# Editing a minibinder against a Ruminococcus DUF7832 protein

The target is a DUF7832 domain-containing protein from Ruminococcus.

Target sequence: MAVDKADWHWDDTEKLYRKTNNVKGELTEEQQEEIWLLASNHIGLFLRWLIDRGFNELIDESDEESCVQVREGKMSGAEYLMHILDGAFCENDIKPNVRDFAVNYYDKQYFNDYGKTCPAKDLCVPCYSFISGDDDYNALRPLIDEAYEEYCREK

Starting binder sequence: MKIKPAFLNPTYEEMRELHRGIEKIKDREDLRRFVLENFGVDLADYVELNESNVYRAIRKAKRIALAQ

Computed backbone of the complex, before any changes:
């Protein structure tokens, strides 16, 4: 099953992007790329956590170089989603032994934790309006780590 | 089996159309035909057809095509 997709967030993101940037008419490929990244930002931060912990399931060994780039902050998780996963984050992109935690946490708690560290909350900026960097991820990571540790203690 | 050249490097609009097509198609044979026609991947090798298996099949076919 798909856990999340950039396409599920596109319409809200495009609407905000056009309003914020006063964009009318046909979007350029570069503008579509920017909208895609904005729509994927929350998905990308969770993917980065999975990759950092070694909990992601590779499609092919050639993708390991991209995982290294994500861990080093040279490629964002949103860029990984776009280029490696083709915009769709699915259950089978997660290692089986972590999948129950990851899917349940993402569905029930993750968006709240993401929102706690999201600049939009602190600056009254709407969701889908920014791209997260290492500082945002480092603020979010401890929240995900604690949720995972709690899950492991209850098993 | 080879993925069509256009789907090796799709536009963002093409990618979104493919995602919606995969979501919309409920009949197993129609989904198999859609994937075969658009990605050159025959899903006959899969025991269970679900969205996750379709995406992995497409991604794997892309990797094989790019390696050649």
């Amino acid at each position: 099953m798909a856990v999340d997709k950039a396409d599920w967030h596109w319409d809200d993101t495009e609407k905000l992007y056009r309003k914020t940037n006063n964009v009318k008419g046909e979007l350029t490929e570069e503008q579509q790329e920017e909208i895609w990244l904005l729509a994927s930002n929350h998905i990308g931060l969770f993917l980065r956590w999975l990759i950092d912990r070694g909990f992601n399931e590779l499609i092919d060994e050639s993708d390991e170089e991209s995982c290294v780039q994500v861990r080093e902050g040279k490629m964002s998780g949103a860029e990984y989603l776009m280029h490696i996963l083709d915009g769709a984050f699915c259950e089978n992109d997660i290692k089986p032994n972590v999948r129950d935690f990851a899917v349940n946490y993402y569905d029930k708690q993750y968006f709240n934790d993401y929102g706690k560290t999201c600049p939009a909350k602190d600056l009254c900026v709407p969701c889908y309006s920014f791209i997260s960097g290492d500082d945002d991820y480092n603020a979010l990571r401890p929240l995900i780590d604690e949720a995972y540790e709690e899950y492991c203690r209850e098993k | 089996m080879k993925i069509k050249p256009a789907f090796l490097n799709p536009t963002y609009e093409e990618m979104r159309e493919l995602h919606r097509g995969i979501e919309k198609i409920k009949d197993r044979e129609d989904l198999r035909r859609f994937v075969l026609e658009n990605f050159g991947v025959d899903l006959a090798d899969y025991v269970e057809l679900n969205e996750s298996n379709v995406y992995r099949a497409i991604r794997k076919a892309k990797r094989i095509a790019l390696a050649q």

All structures and binding effects described here are computer predictions, not measurements.

## Round 1

Q: What does Y12->V/S52->D/N53->V do to the starting binder?

A: The predicted effect is negative, and the starting design stays. Binder Y12, in helix 1, lay against target E29, Q32, E33 and W36, while loop residues S52 and N53 sat by target N92. The variant cannot be placed reliably, so its contacts cannot explain the loss.

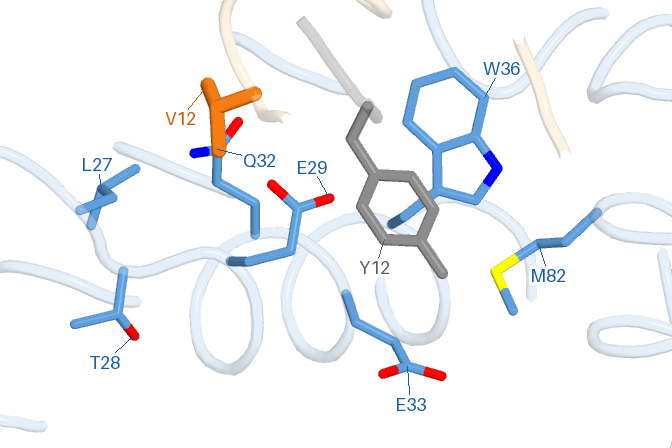
Y12->V near target E29, Q32, E33 and W36, with the old side chain gray, the new one orange and target residues blue. These views use one predicted model apiece and draw its polar contacts as dashes; the text goes by what most predictions agree on, which may be fewer bonds.

## Round 2

Q: How does Y12->V/R28->P/K62->R compare with the starting design?

A: It scores above it, and all three edits are carried forward. The compact, nonpolar V12 nestles against target W10, Q32, E33 and W36, giving up E29. In helix 3, R62 preserves the lysine's salt bridge to target D86, and binder R63 gains one to target D60. P28, in helix 2, makes no lasting contact. No single edit can be credited.

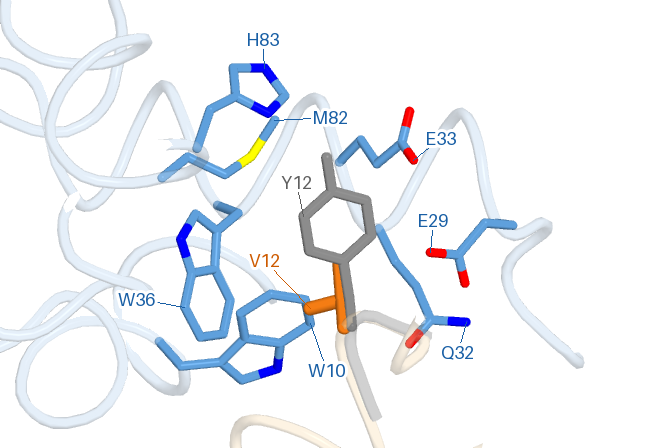
Y12->V beside target W10, Q32, E33 and W36.

## Round 3

Q: What happens with R16->Y/H19->F, both in helix 1?

A: The pair is predicted to be strongly deleterious and is dropped. Binder R16 formed a salt bridge with target D7 and leaned on W10 and W36, while H19 hydrogen-bonded to the target's D86 backbone. No dependable complex emerges, possibly because the new rings supply neither arginine's charge nor histidine's hydrogen bond.

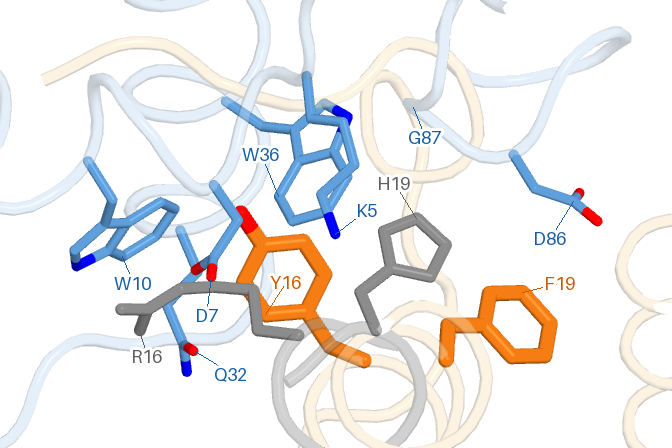
R16->Y/H19->F among target K5, D7, W10, W36 and D86.

## Round 4

Q: How does F34->W/S52->D, in helix 2 and the loop before helix 3, fare?

A: The predicted effect is positive, and both edits are kept. Binder position 34 has no stable target contact either way, and D52 retains serine's backbone hydrogen bond to target N92, so the contacts leave the gain unexplained. With V12 and D52 both accepted, N53->V becomes the suspect in round 1, though it is never tested alone.

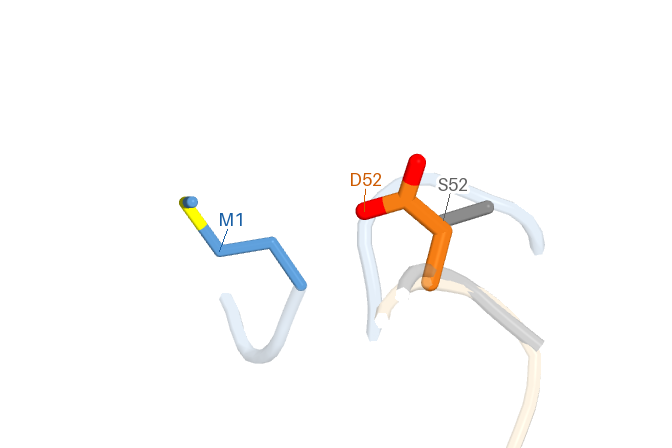
S52->D next to target M1.

## Round 5

Q: What follows from Y55->N/R62->I in helix 3?

A: The variant scores far below the best design so far and is discarded. Binder Y55 hydrogen-bonded to target K5 and covered the strand residues K5, A88 and C90, and R62 paired with target D86. The new binding position is uncertain. Asparagine probably covers too little of the strands, and isoleucine cannot form a salt bridge.

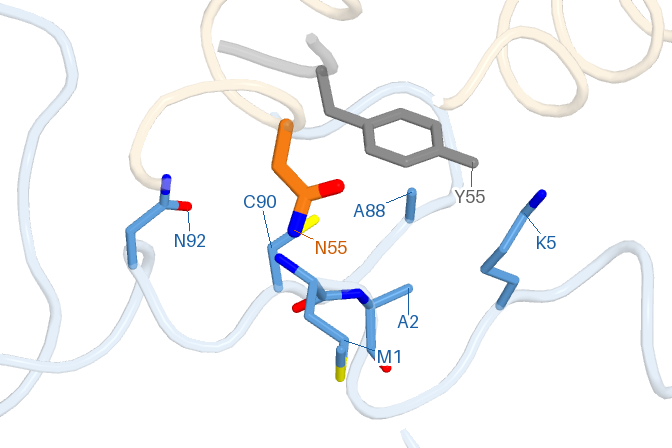
Y55->N facing target K5, A88 and C90.

## Round 6

Q: What is the effect of R16->H/D52->Y, in helix 1 and the loop?

A: It is predicted to be deleterious, so neither edit stays. Binder H16 still meets target W10 and W36, but offers D7 a hydrogen bond in place of a salt bridge. Y52 keeps the backbone bond to target N92. A mostly neutral histidine may suit the acidic D7 less well, though the tyrosine could also contribute.

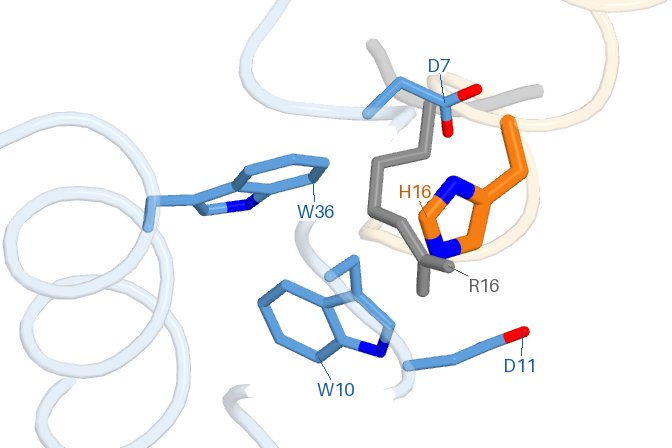
R16->H near target D7, W10, D11 and W36.

## Round 7

Q: Where does D52->I/Y55->E, in the loop and helix 3, leave the design?

A: The predicted effect is strongly negative, and the edits are set aside. Binder D52 bonded through its backbone to target N92, and Y55 lay over target K5, A88 and C90. No trustworthy arrangement is found. Glutamate could in principle pair with K5, but is probably a poor cover for the nonpolar A88 and C90.

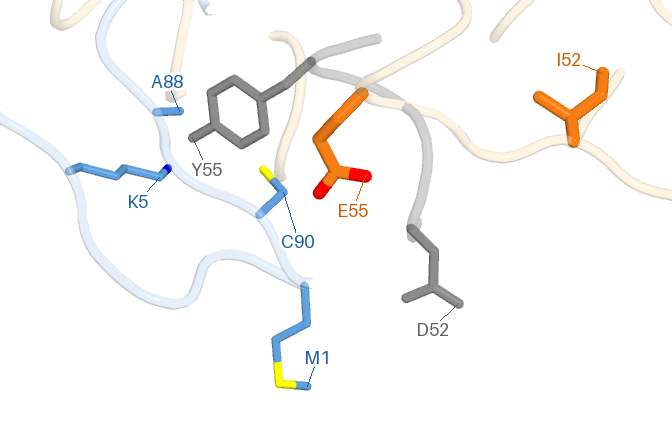
Y55->E/D52->I with target M1, K5, A88 and C90.

## Round 8

Q: How does the binder respond to R59->S/R62->L in helix 3?

A: It scores far below the best design so far, which stands. Binder R59 stretched along target I59 and L85, hydrogen-bonded to the L85 and A88 backbones and paired with D93. Binder R62 paired with target D86. The variant has no clear placement, plausibly because neither replacement has the reach or charge for those acids.

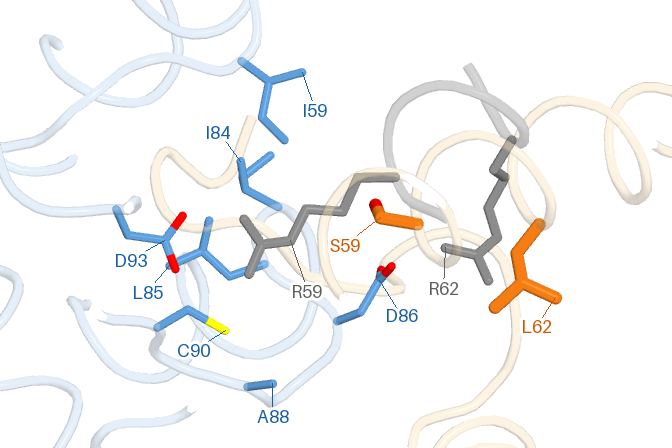
R59->S/R62->L around target I59, L85, D86 and D93.

## Round 9

Q: What comes of H19->N/L66->R, in helices 1 and 3?

A: The pair is predicted to be beneficial and is carried forward. Binder N19 rests against target D7, giving up histidine's contacts with K5, G87 and the D86 backbone. Nearby, binder R16 adds a hydrogen bond to the target's D7 backbone and a salt bridge to D11. R66 only grazes target D86, where leucine made no lasting contact. A better-seated R16 or the added positive charge may account for the gain.

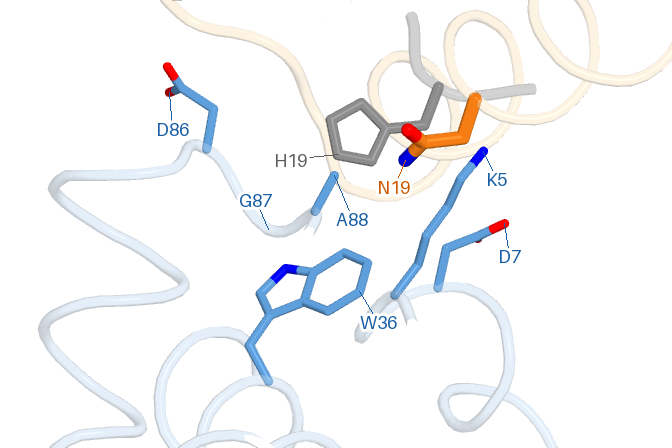
H19->N among target K5, D7, D86 and G87.

## Round 10

Q: What is predicted for R16->W/Y55->F/R56->E, spanning helices 1 and 3?

A: The effect is strongly negative, and nothing is kept. Binder R16 paired with target D7 and D11, Y55 hydrogen-bonded to target K5, and R56 bonded to the target's L58 and N92 backbones. The complex is now too uncertain to read. Each edit removes a charged or polar group used in those bonds, so even the modest phenylalanine swap cannot be judged separately.

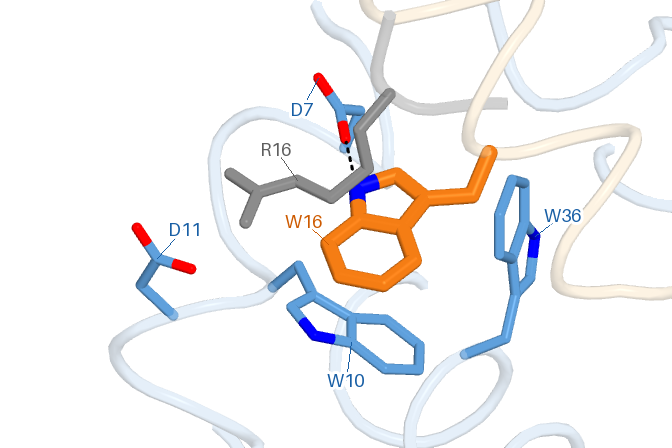
R16->W beside target D7, W10, D11 and W36.

## Round 11

Q: How does R16->E/Y55->S, in helices 1 and 3, compare?

A: It is predicted to be strongly deleterious and is rejected. No reliable docking results. Glutamate at binder position 16 would likely repel target D7 and D11, arginine's former partners, and serine is probably too small to replace tyrosine over target K5, A88 and C90.

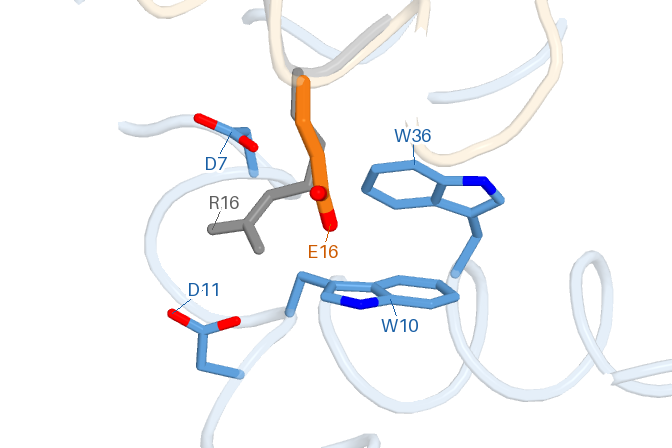
R16->E by target D7, W10 and D11.

## Round 12

Q: What does R56->L/R63->E do in helix 3?

A: The variant scores far below the best design so far and is dropped. Binder L56 touches target I59 but loses the hydrogen bonds to the L58 and N92 backbones. Binder R63 had salt bridges to target D60 and D63 and a bond to the I84 backbone, whereas E63 puts a negative charge beside D60. Repulsion and lost bonds probably both matter.

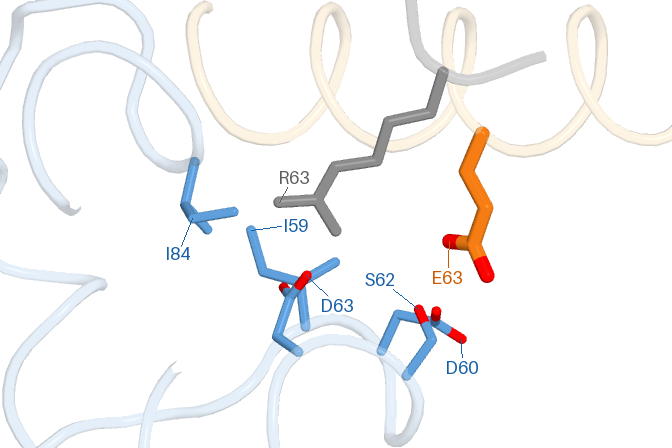
R63->E near target I59, D60, D63 and I84.

## Round 13

Q: How does E51->F/R56->K/R63->K, in the loop and helix 3, turn out?

A: The predicted effect is strongly negative, so the edits go no further. Binder E51 only brushed target M1, while the arginines bonded to the target backbone at L58, N92 and I84. The variant's position is unresolved. Lysine keeps the charge but lacks arginine's broad hydrogen-bonding tip, which may matter here, although F51 cannot be excluded as a cause.

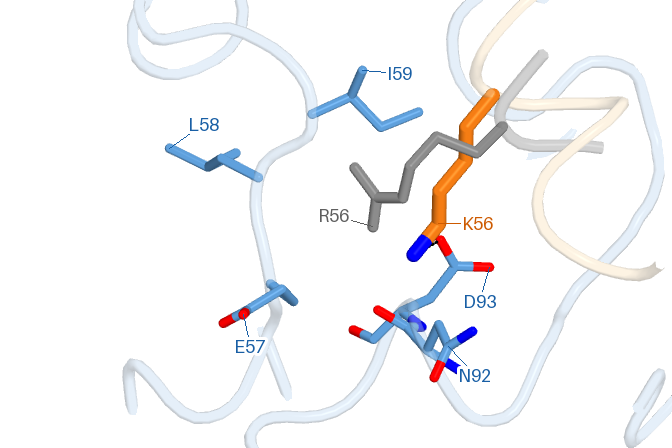
R56->K with target L58, I59 and N92.

## Round 14

Q: What results from M15->L/R56->M, in helices 1 and 3?

A: The pair is predicted to be deleterious and is not adopted. Binder L15 keeps methionine's contact with target W36 and also reaches D86. M56 loses the bonds to the target's L58 and N92 backbones and finds no lasting partner. Binder R16 also loses its salt bridge to target D11. The missing polar contacts seem to outweigh the added packing.

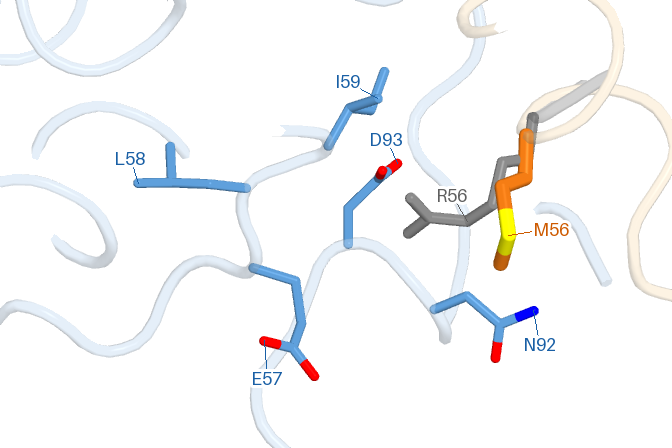
R56->M close to target L58, I59 and N92.

## Round 15

Q: How does R20->M/R56->H, in helices 1 and 3, perform?

A: It scores far below the best design so far, which is retained. Binder position 20 only skims target D7 before and after. H56 just reaches target N92, without arginine's bonds to the L58 and N92 backbones, and binder R16 again lets go of target D11. Histidine may be too short to bridge those backbone sites.

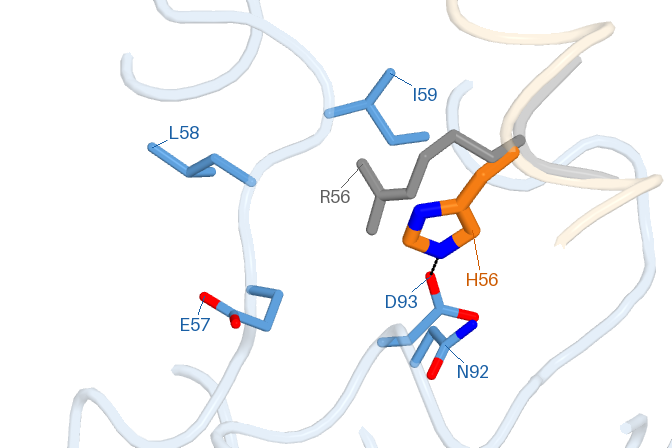
R56->H alongside target L58, I59 and N92.

## Round 16

Q: What happens with V12->P/R63->F, in helices 1 and 3?

A: The predicted effect is strongly negative, and both edits are discarded. Binder V12 sat against target W10, Q32 and W36, and binder R63 paired with target D60 and D63. No credible pose is obtained. Phenylalanine cannot answer those charges, and proline might alter the start of helix 1.

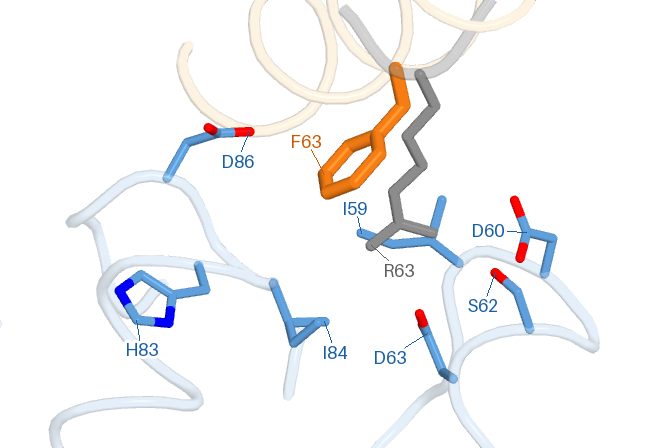
R63->F amid target I59, D60, D63 and I84.

## Round 17

Q: What is the outcome of R20->E/R56->Y/K60->R, across helices 1 and 3?

A: The set is predicted to be strongly deleterious and is left behind. Binder Y56 lies against target I59 without arginine's bonds to the backbone, and binder R60 has less contact with I59 than lysine did. E20 loses the faint contacts with target D7 and D11, and binder R63 loses its salt bridge to target D60. As in round 12, nonpolar contact at position 56 does not appear to compensate.

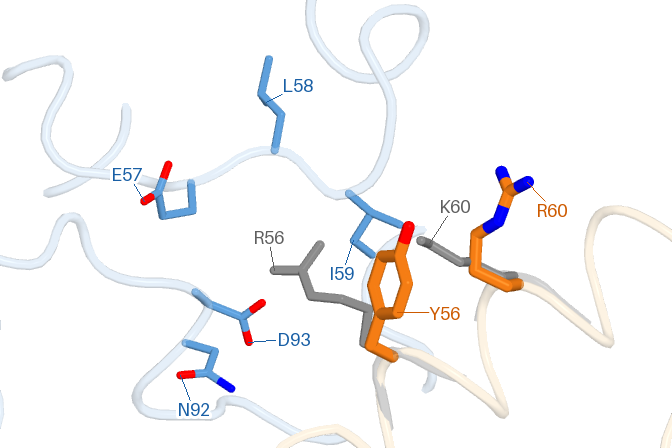
R56->Y/K60->R around target L58, I59 and N92.

## Round 18

Q: How does Y55->N/K60->I in helix 3 fare?

A: It scores far below the best design so far and is not kept. Binder Y55 covered target K5, A88 and C90, and binder K60 leaned on target I59. As in round 5, the N55 variant cannot be positioned with confidence. The repeat with a different companion edit suggests, without proving, that losing tyrosine is the problem.

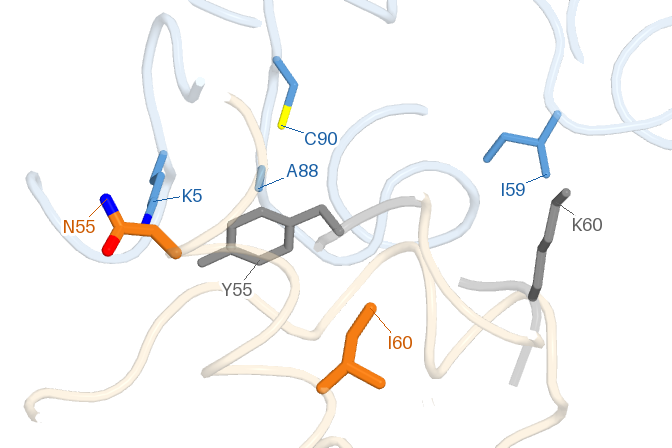
Y55->N/K60->I with target K5, I59, A88 and C90.

## Round 19

Q: What does R16->Y/R59->I, in helices 1 and 3, bring?

A: The predicted effect is negative, and the best design so far holds. Binder Y16 contacts target D7 and W36, without salt bridges to D7 or D11. Binder I59 keeps contact with target I59, L85 and D86, but loses the D93 salt bridge and the bonds to the L85 and A88 backbones. Packing may preserve the pose while only partly replacing the arginines. Since Y16 is compatible with a defined pose here, it may not explain round 3 alone.

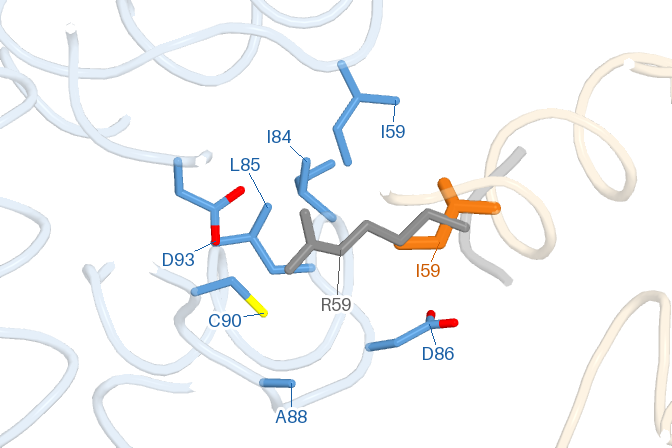
R59->I against target I59, L85, D86 and D93.

## The best design and what the predictions favor

The best design overall comes from round 9 and carries Y12->V/H19->N/R28->P/F34->W/S52->D/K62->R/L66->R. It scores far above the starting binder, and its interface is predicted with confidence.

Final binder sequence: MKIKPAFLNPTVEEMRELNRGIEKIKDPEDLRRWVLENFGVDLADYVELNEDNVYRAIRKARRIARAQ

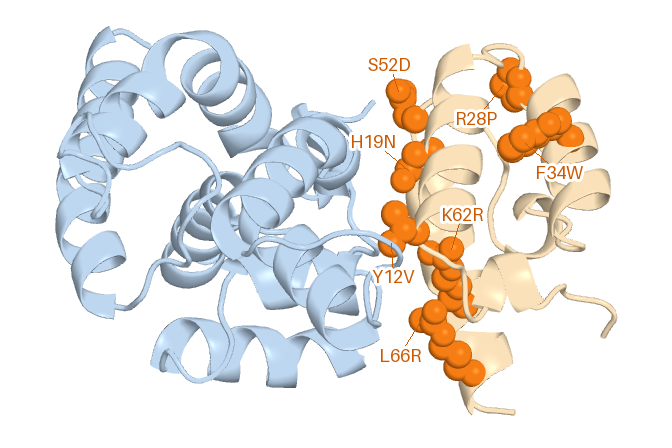
The whole final complex, with the target pale blue, the binder pale orange and side chains that differ from the start as orange spheres.

Every round combines edits, so preferences at single positions are inferences. Broadly, the predictions favor arginines facing the target's acids and exposed backbone, supported by nonpolar packing.

In binder helix 1, they favor R16 against target D7 and D11, with a compact V12 and a nonpolar M15 by target W36. A small polar N19 fits beside target D7, and binder E23 pairs with target K5 and hydrogen-bonds to W8. In the loop, D52 bonds to target M1 and N92.

In binder helix 3, they favor Y55, whose ring covers target A88 and C90 and whose hydroxyl can bond to K5. Arginine is preferred at binder position 56 for the target's L58 and N92 backbones, at 59 for D93 and the L85 and A88 backbones, at 62 for D86, and at 63 for D60, D63 and the I84 backbone.

The predictions argue against acidic side chains at binder positions 16 and 63, against replacing Y55, and against trading the interface arginines for nonpolar or aromatic residues. Even lysine is a doubtful substitute at 56 and 63.